# Editing a nanobody against ADP-ribose pyrophosphatase

A leucine sits among the charged side chains of a helix in the target, ADP-ribose pyrophosphatase from Pseudomonadota. This helix and the nearby loops form the site facing the binder, a nanobody. All structures and changes in binding described here are computed predictions, not measurements.

Target sequence: MVKQYDILKKEVAFQGYFRINRYHLKFELYEGGWSKPIVREVFERGVAAAVLLYDPERDQVVLIEQFRVGALGDQRSPWLLEIVAGIIEEGETPADVAKRETLEEAGLPVKKLMPITKYWVSPGGCTETVDLFCAIVDASDAGGVHGLDDEAEDINVVPMAAEEAFKKVRCGEICNAPTIIALQWLELNKELVTL

Starting nanobody: QVQLVESGGGMVQPGGSLRLSCAASGFTFSSYHMSWVRRAPGKGPEWVSVINPNGKAASYADSVEGRFTISRDNAKNTLYLQMNSLKPEDTALYYCARSSRDEGKPYDYWGQGTQVTVSS

Here is the predicted structure of the unmutated complex.
Amino acid sequence: MVKQYDILKKEVAFQGYFRINRYHLKFELYEGGWSKPIVREVFERGVAAAVLLYDPERDQVVLIEQFRVGALGDQRSPWLLEIVAGIIEEGETPADVAKRETLEEAGLPVKKLMPITKYWVSPGGCTETVDLFCAIVDASDAGGVHGLDDEAEDINVVPMAAEEAFKKVRCGEICNAPTIIALQWLELNKELVTL
Amino acid sequence: QVQLVESGGGMVQPGGSLRLSCAASGFTFSSYHMSWVRRAPGKGPEWVSVINPNGKAASYADSVEGRFTISRDNAKNTLYLQMNSLKPEDTALYYCARSSRDEGKPYDYWGQGTQVTVSS
């Protein structure tokens, strides 16, 4: 039997740029019966696509670097090394967003797109999911990718050897979930993505 | 003030071709990624294609790749979409859109759109 839950009330706790809802709910317990009514504040977020860019001929990944206000409390830099990512709007497929964002953020067309996984970011308090991909690219076709940043663009495009990126994950220098997951996937599956 | 004006739509039989244009003004056109987005009847926006600022790299939705070609002329501030081998499912209102730098939305300015109808 599928375990059940009952939403008693859902109300807006905060509405600014972001929305936090307050859920009043109860759910079935493992040994039977219902929980007492509980209250949970939930950060309402959409759906995102994120894309690891890999050049198998050069054995390189292409990462991006940008300022993240959510990382201000870290003693390390709030300029995080990340993979390409973007919000999926109604009417878009995750794959379309992956291809569009790869061109917009990294300046590269996607040659081949492979799904990695779909995951919940932080389901205890946030509704966001991520569709995660690996894209085959030609890092040399970026046409001077290192010089594409201008004073108005806050995204730095950072090609690096795949092994260097793997080491950065292992040592904690790369510290955001979609980038960690994608790079660990690549390290485990590199022979599947070559050719 | 940013303006995007599409033209070149019309009726065409399956297998036919059309070339759409988008005249841009009110901003430094050559500094922005530009996109074509379409909206079929009863549907939300669907990304079609994007081109980088210098026009040398482009990407396409799977549904149009190999049939559509995006291009731009930065000297004329004009974006183009060459549509070949048109299918009934390509019927939509086609918009020229400027890519947004803001999180939470892919586009900050849109044209009014030009209608493309593919039917026998």

Numbering is sequential along each chain, not by an antibody scheme. Initially, binder Trp47 and Val50 together cover target Asp96, Lys99, Arg100 and the leucine, Leu103, while binder His33 and Ser99 meet target Glu104. Salt bridges join binder Asp62 and Glu65 to target Lys99, and binder Glu103 to target Arg68.

## Round 1: positions 33 and 53

With histidine 33 changed to leucine and proline 53 to arginine, predicted affinity decreases, and the starting design is retained. In CDR1, Leu33 rests against target Glu104 as histidine does. In CDR2, proline has no lasting target contact, and Arg53 only grazes target Gly147 and Leu148. These contacts do not explain the decline.

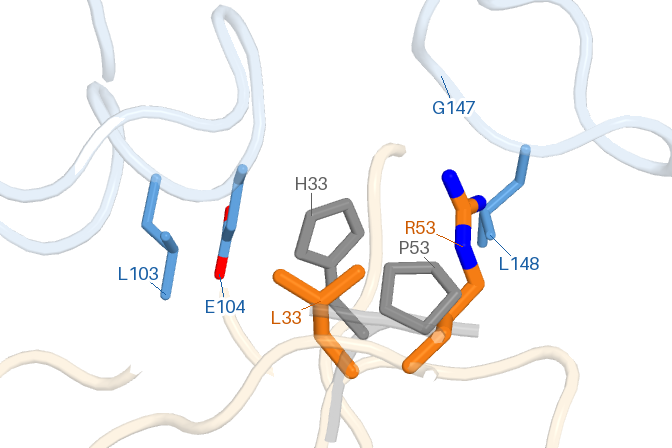
Histidine 33 to leucine and proline 53 to arginine, with old side chains gray, new ones orange, and target Leu103, Glu104, Gly147 and Leu148 blue. Dashes in these pictures mark polar contacts in a single prediction; the text follows the consensus of the predictions, so the two can differ.

## Round 2: positions 33 and 57

Histidine 33 to leucine, paired with alanine 57 to leucine, scores below the starting design and is dropped. Leu57 in CDR2 packs against target Leu103 and Pro109, which alanine hardly reaches. However, binder Val50 leaves target Arg100, binder Ser99 loses its hydrogen bond to target Glu104, and binder Asp62 approaches the similarly charged target Asp96. These costs may outweigh the added packing.

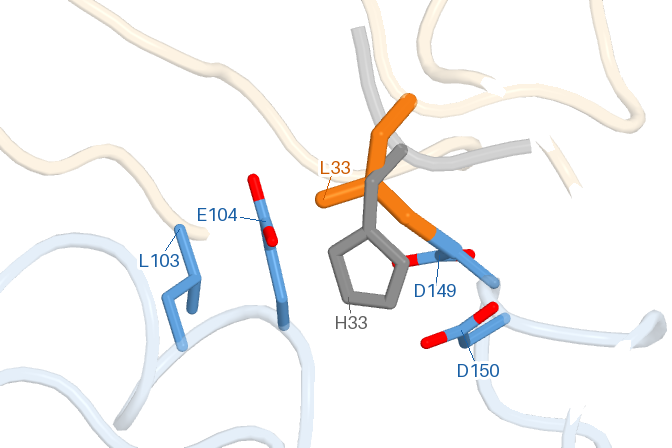
Histidine 33 to leucine, beside target Leu103, Glu104, Asp149 and Asp150.

## Round 3: position 57

Alanine 57 to tyrosine is expected to enhance affinity, making this the best design so far. Where alanine brushes the surface, tyrosine lies against target Leu103 and Pro109 and hydrogen bonds to target Asp141. A ring tipped with a hydroxyl plausibly suits this nonpolar patch with its acidic edge. Binder His33 and Asn52 also settle onto target Leu103, and binder Lys56 gains a salt bridge to target Asp141.

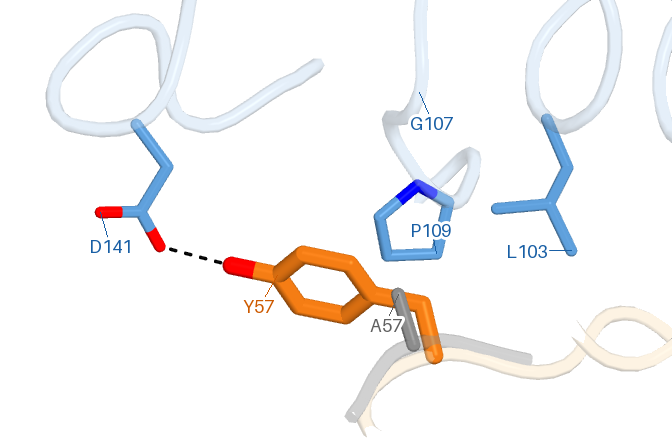
Alanine 57 to tyrosine, with target Leu103, Gly107, Pro109 and Asp141.

## Round 4: position 31

Serine 31 to valine leaves predicted affinity essentially unchanged from the Tyr57 design, so serine stays. Either side chain at this CDR1 position only skims target Leu148, probably too lightly for a more hydrophobic group to help.

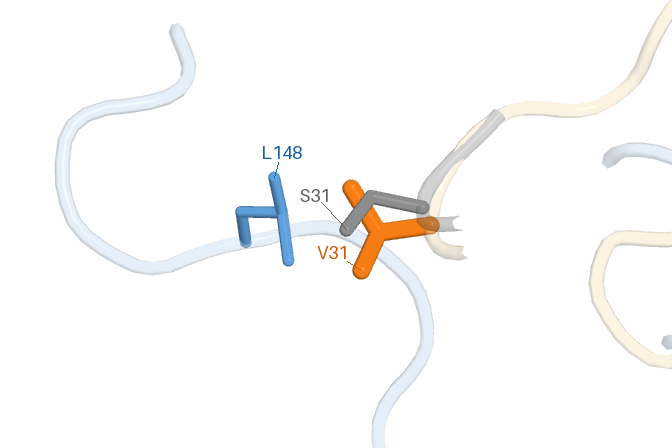
Serine 31 to valine, near target Leu148.

## Round 5: position 106

Proline 106 to valine scores level with the best design so far and is not kept. This CDR3 residue holds its contact with target Glu89 and now also reaches target Arg100, while binder Asp62 loses a backbone hydrogen bond to target Asp96. Gain and loss may cancel.

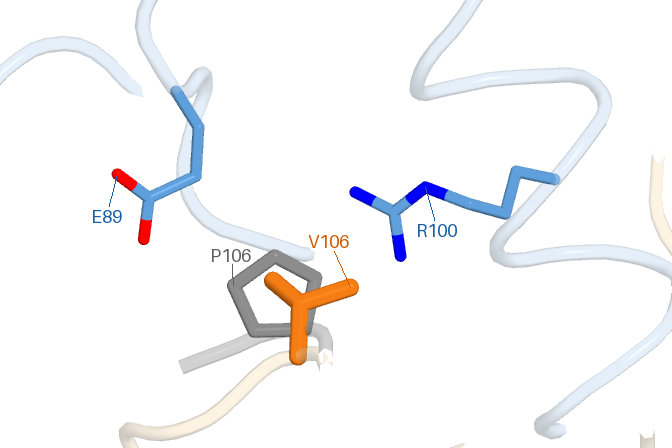
Proline 106 to valine, with target Glu89 and Arg100.

## Round 6: positions 56 and 101

Changing lysine 56 to asparagine and arginine 101 to glycine makes the nanobody less likely to bind, by the model, and both edits are discarded. Asn56 has no charge to sustain the salt bridge with target Asp141. In CDR3, arginine's packing against target Leu148 gives way to faint contact with target Glu153. Either loss could contribute.

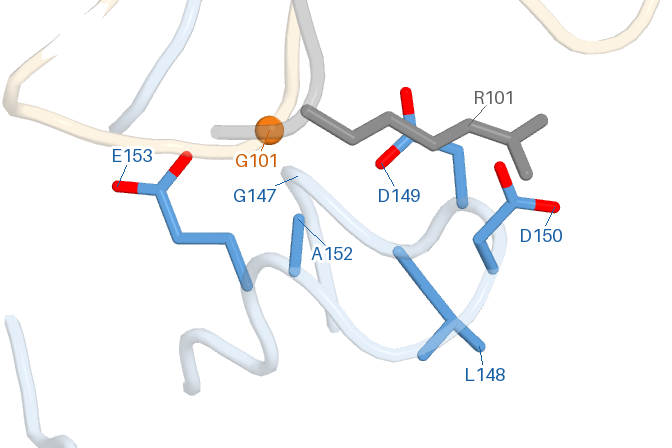
Arginine 101 to glycine, beside the target loop including Gly147, Leu148 and Glu153.

## Round 7: positions 33 and 56

After histidine 33 is changed to arginine and lysine 56 to histidine, predicted affinity decreases sharply, and the Tyr57 design stands. Beforehand, binder His33 touches target Leu103 and Glu104 and hydrogen bonds to the Leu103 backbone, while binder Lys56 pairs with target Asp141. The edited nanobody cannot be placed reliably, so crowding by the long arginine is only a conjecture.

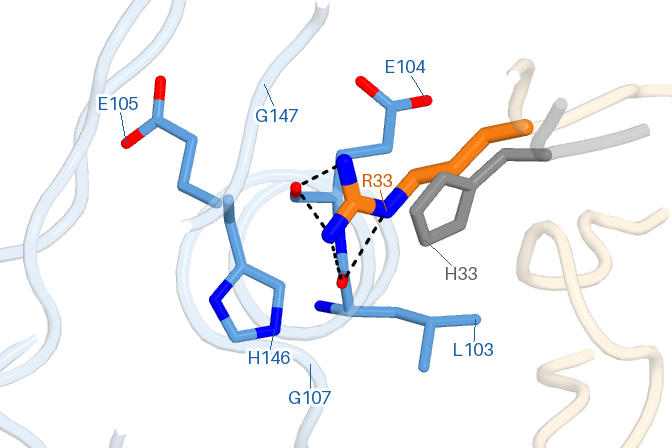
Histidine 33 to arginine, with target residues including Leu103, Glu104 and His146.

## Round 8: positions 57 and 101

Tyrosine 57 to alanine with arginine 101 to histidine is inferior by the score, so Tyr57 and Arg101 remain. His101 trades target Leu148 for Gly147, Glu151 and Glu153, hydrogen bonding to the last. Meanwhile, Ala57 scarcely reaches target Leu103, binder His33 and Asn52 stop packing there, and the links from binder positions 56 and 57 to target Asp141 vanish. The new loop contacts apparently cannot make up for undoing round 3.

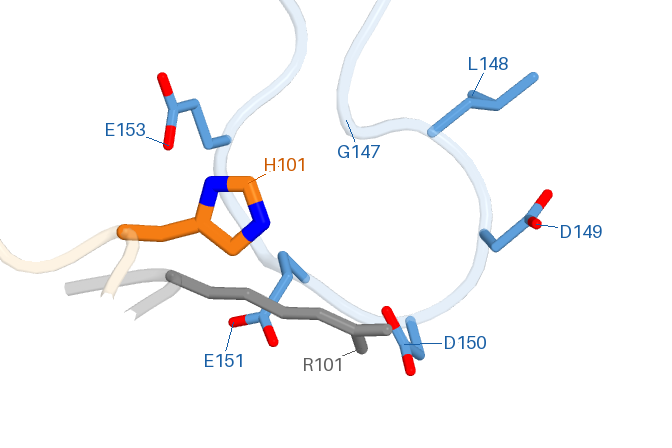
Arginine 101 to histidine, with target loop residues including Gly147, Glu151 and Glu153.

## Round 9: position 31

Serine 31 to leucine has little effect on predicted affinity and is set aside. A glancing contact shifts from target Leu148 to Asp149. Binder Lys56 also loses its salt bridge with target Asp141, which suggests that this pairing is dispensable.

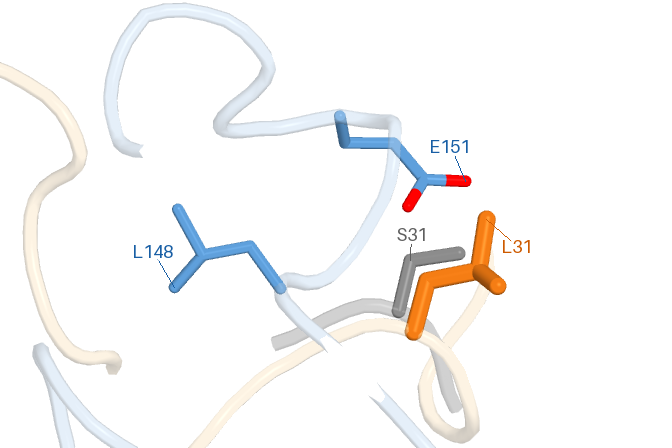
Serine 31 to leucine, near target Leu148 and Glu151.

## Round 10: positions 33 and 101

Together, histidine 33 to leucine and arginine 101 to glycine score about the same as the best design so far, and neither is adopted. Leu33 covers target Leu103 and Glu104 without histidine's hydrogen bond, and Gly101 gives up target Leu148. Binder Val50 and Ser99 lose their contacts with target Glu104, as does binder Asn52 with target Leu103. Why these losses are tolerated is unclear, but the result cautions against blaming Leu33 or Gly101 alone for earlier declines.

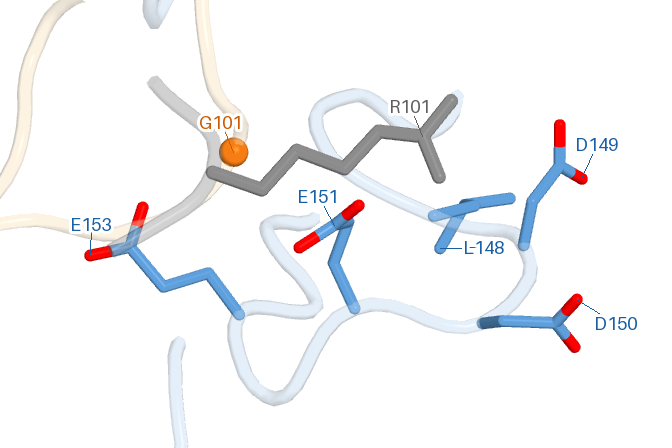
Arginine 101 to glycine, with target Leu148 through Glu151 and Glu153.

## Round 11: position 51

With isoleucine 51 changed to proline, modelled affinity holds roughly steady, and isoleucine is retained. Both residues make only marginal contact with target Leu103. Binder Asn52 gains a hydrogen bond to the target Gly107 backbone, perhaps offsetting binder His33 releasing target Leu103 and binder Val50 leaving target Glu104. Binder Glu46 also nears target Asp96, another acid.

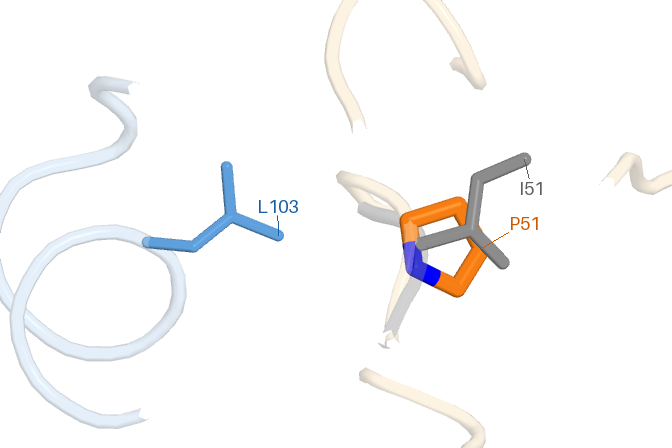
Isoleucine 51 to proline, beside target Leu103.

## Round 12: positions 33 and 59

Histidine 33 to phenylalanine with serine 59 to alanine is superior by the score, and both edits join Tyr57 in the best design so far. Phe33 lies against target Leu103 and Glu104 but lacks histidine's bond to the backbone. Ala59, like serine, just brushes target Lys99 and Leu103. Binder Val50 and Asn52 no longer pack against target Leu103. A nonpolar ring may suit the leucine and the carbon stem of the glutamate, although neither edit is tested alone.

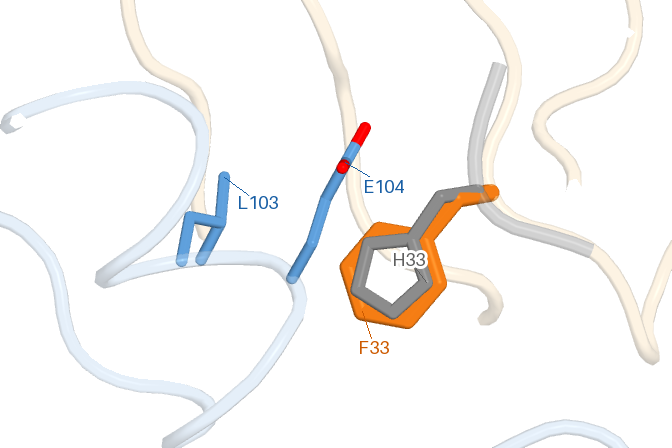
Histidine 33 to phenylalanine, with target Leu103 and Glu104.

## Round 13: positions 59 and 103

Alanine 59 to tryptophan and glutamate 103 to tyrosine are expected to reduce affinity greatly, and are rejected. No dependable arrangement of the complex emerges. Tyrosine cannot reproduce the salt bridge from binder Glu103 to target Arg68, and tryptophan may be too bulky beside target Lys99 and Leu103, but these possible causes cannot be separated.

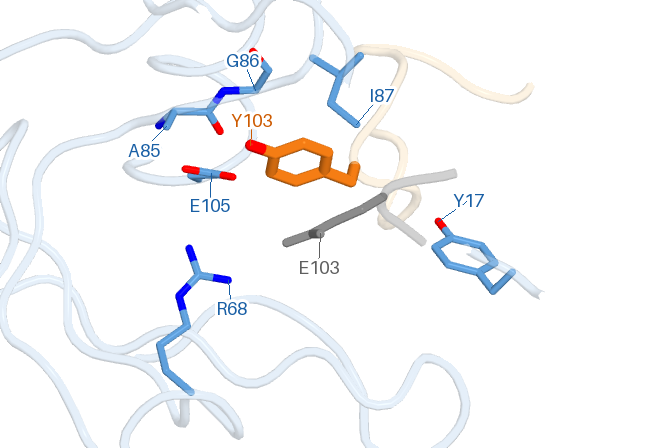
Binder glutamate 103 to tyrosine, with target residues including Tyr17, Arg68 and Ile87.

## Round 14: positions 33 and 58

Phenylalanine 33 to tyrosine plus alanine 58 to isoleucine scores far below the best design so far, which stays in place. Tyr33 keeps the ring's packing and adds a hydrogen bond to the target Leu103 backbone. Ile58 touches target Leu103 and Pro109 as lightly as alanine does, and binder Tyr57 gains packing against target Asp141. Nothing in these contacts accounts for so large a drop.

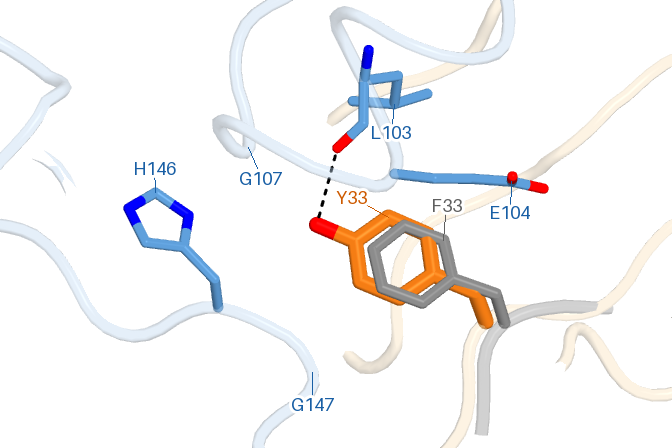
Phenylalanine 33 to tyrosine, with target Leu103, Glu104, Gly107, His146 and Gly147.

## Round 15: position 101

On changing arginine 101 to glutamate, predicted affinity decreases, so arginine is kept. In the best design so far, Arg101 hydrogen bonds to the target Glu104 backbone and lies along target Glu105 and Glu153. Glutamate loses these contacts and merely grazes target Asp154, probably because this acidic region repels it.

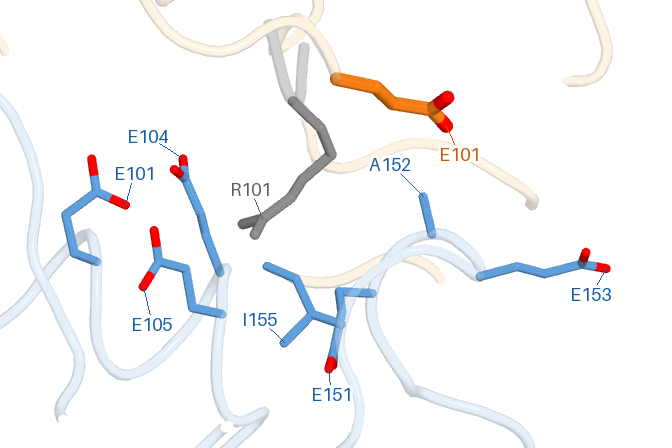
Binder arginine 101 to glutamate, among target residues including Glu104, Glu105, Glu151 and Glu153.

## Final design

The best design overall comes from round 12 and carries histidine 33 to phenylalanine, alanine 57 to tyrosine and serine 59 to alanine. It scores far above the start, with moderate confidence in its predicted interface.

Final nanobody: QVQLVESGGGMVQPGGSLRLSCAASGFTFSSYFMSWVRRAPGKGPEWVSVINPNGKYAAYADSVEGRFTISRDNAKNTLYLQMNSLKPEDTALYYCARSSRDEGKPYDYWGQGTQVTVSS

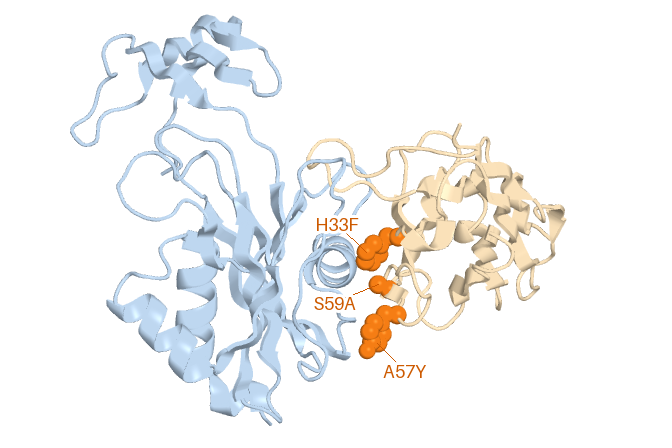
The final complex, with the target pale blue, the binder pale orange, and the changed side chains Phe33, Tyr57 and Ala59 as orange spheres.

## What the target wants from a binder

The predictions favor aromatic packing around target Leu103. The clearest case is binder Tyr57, the only edit to raise predicted affinity by itself. It still covers target Leu103 and Pro109 in the final model, although its hydrogen bond to target Asp141 does not persist. Phenylalanine at binder position 33 and a small alanine at 59 are favored as a pair.

Around this center, the favored design keeps hydrophobic Trp47 and Val50 on the target helix, and Ser99 hydrogen bonded to target Glu104. It also matches charges: binder Asp62 and Glu65 face target Lys99, binder Glu103 faces target Arg68, and binder Lys56 and Arg101 meet acidic patches.

The predictions argue against an acid at binder position 101, and most strongly against the pairs Arg33 with His56, Trp59 with Tyr103, and Tyr33 with Ile58. The edits tried at binder positions 31, 51 and 106 make little difference, and added contacts alone do not ensure higher predicted affinity.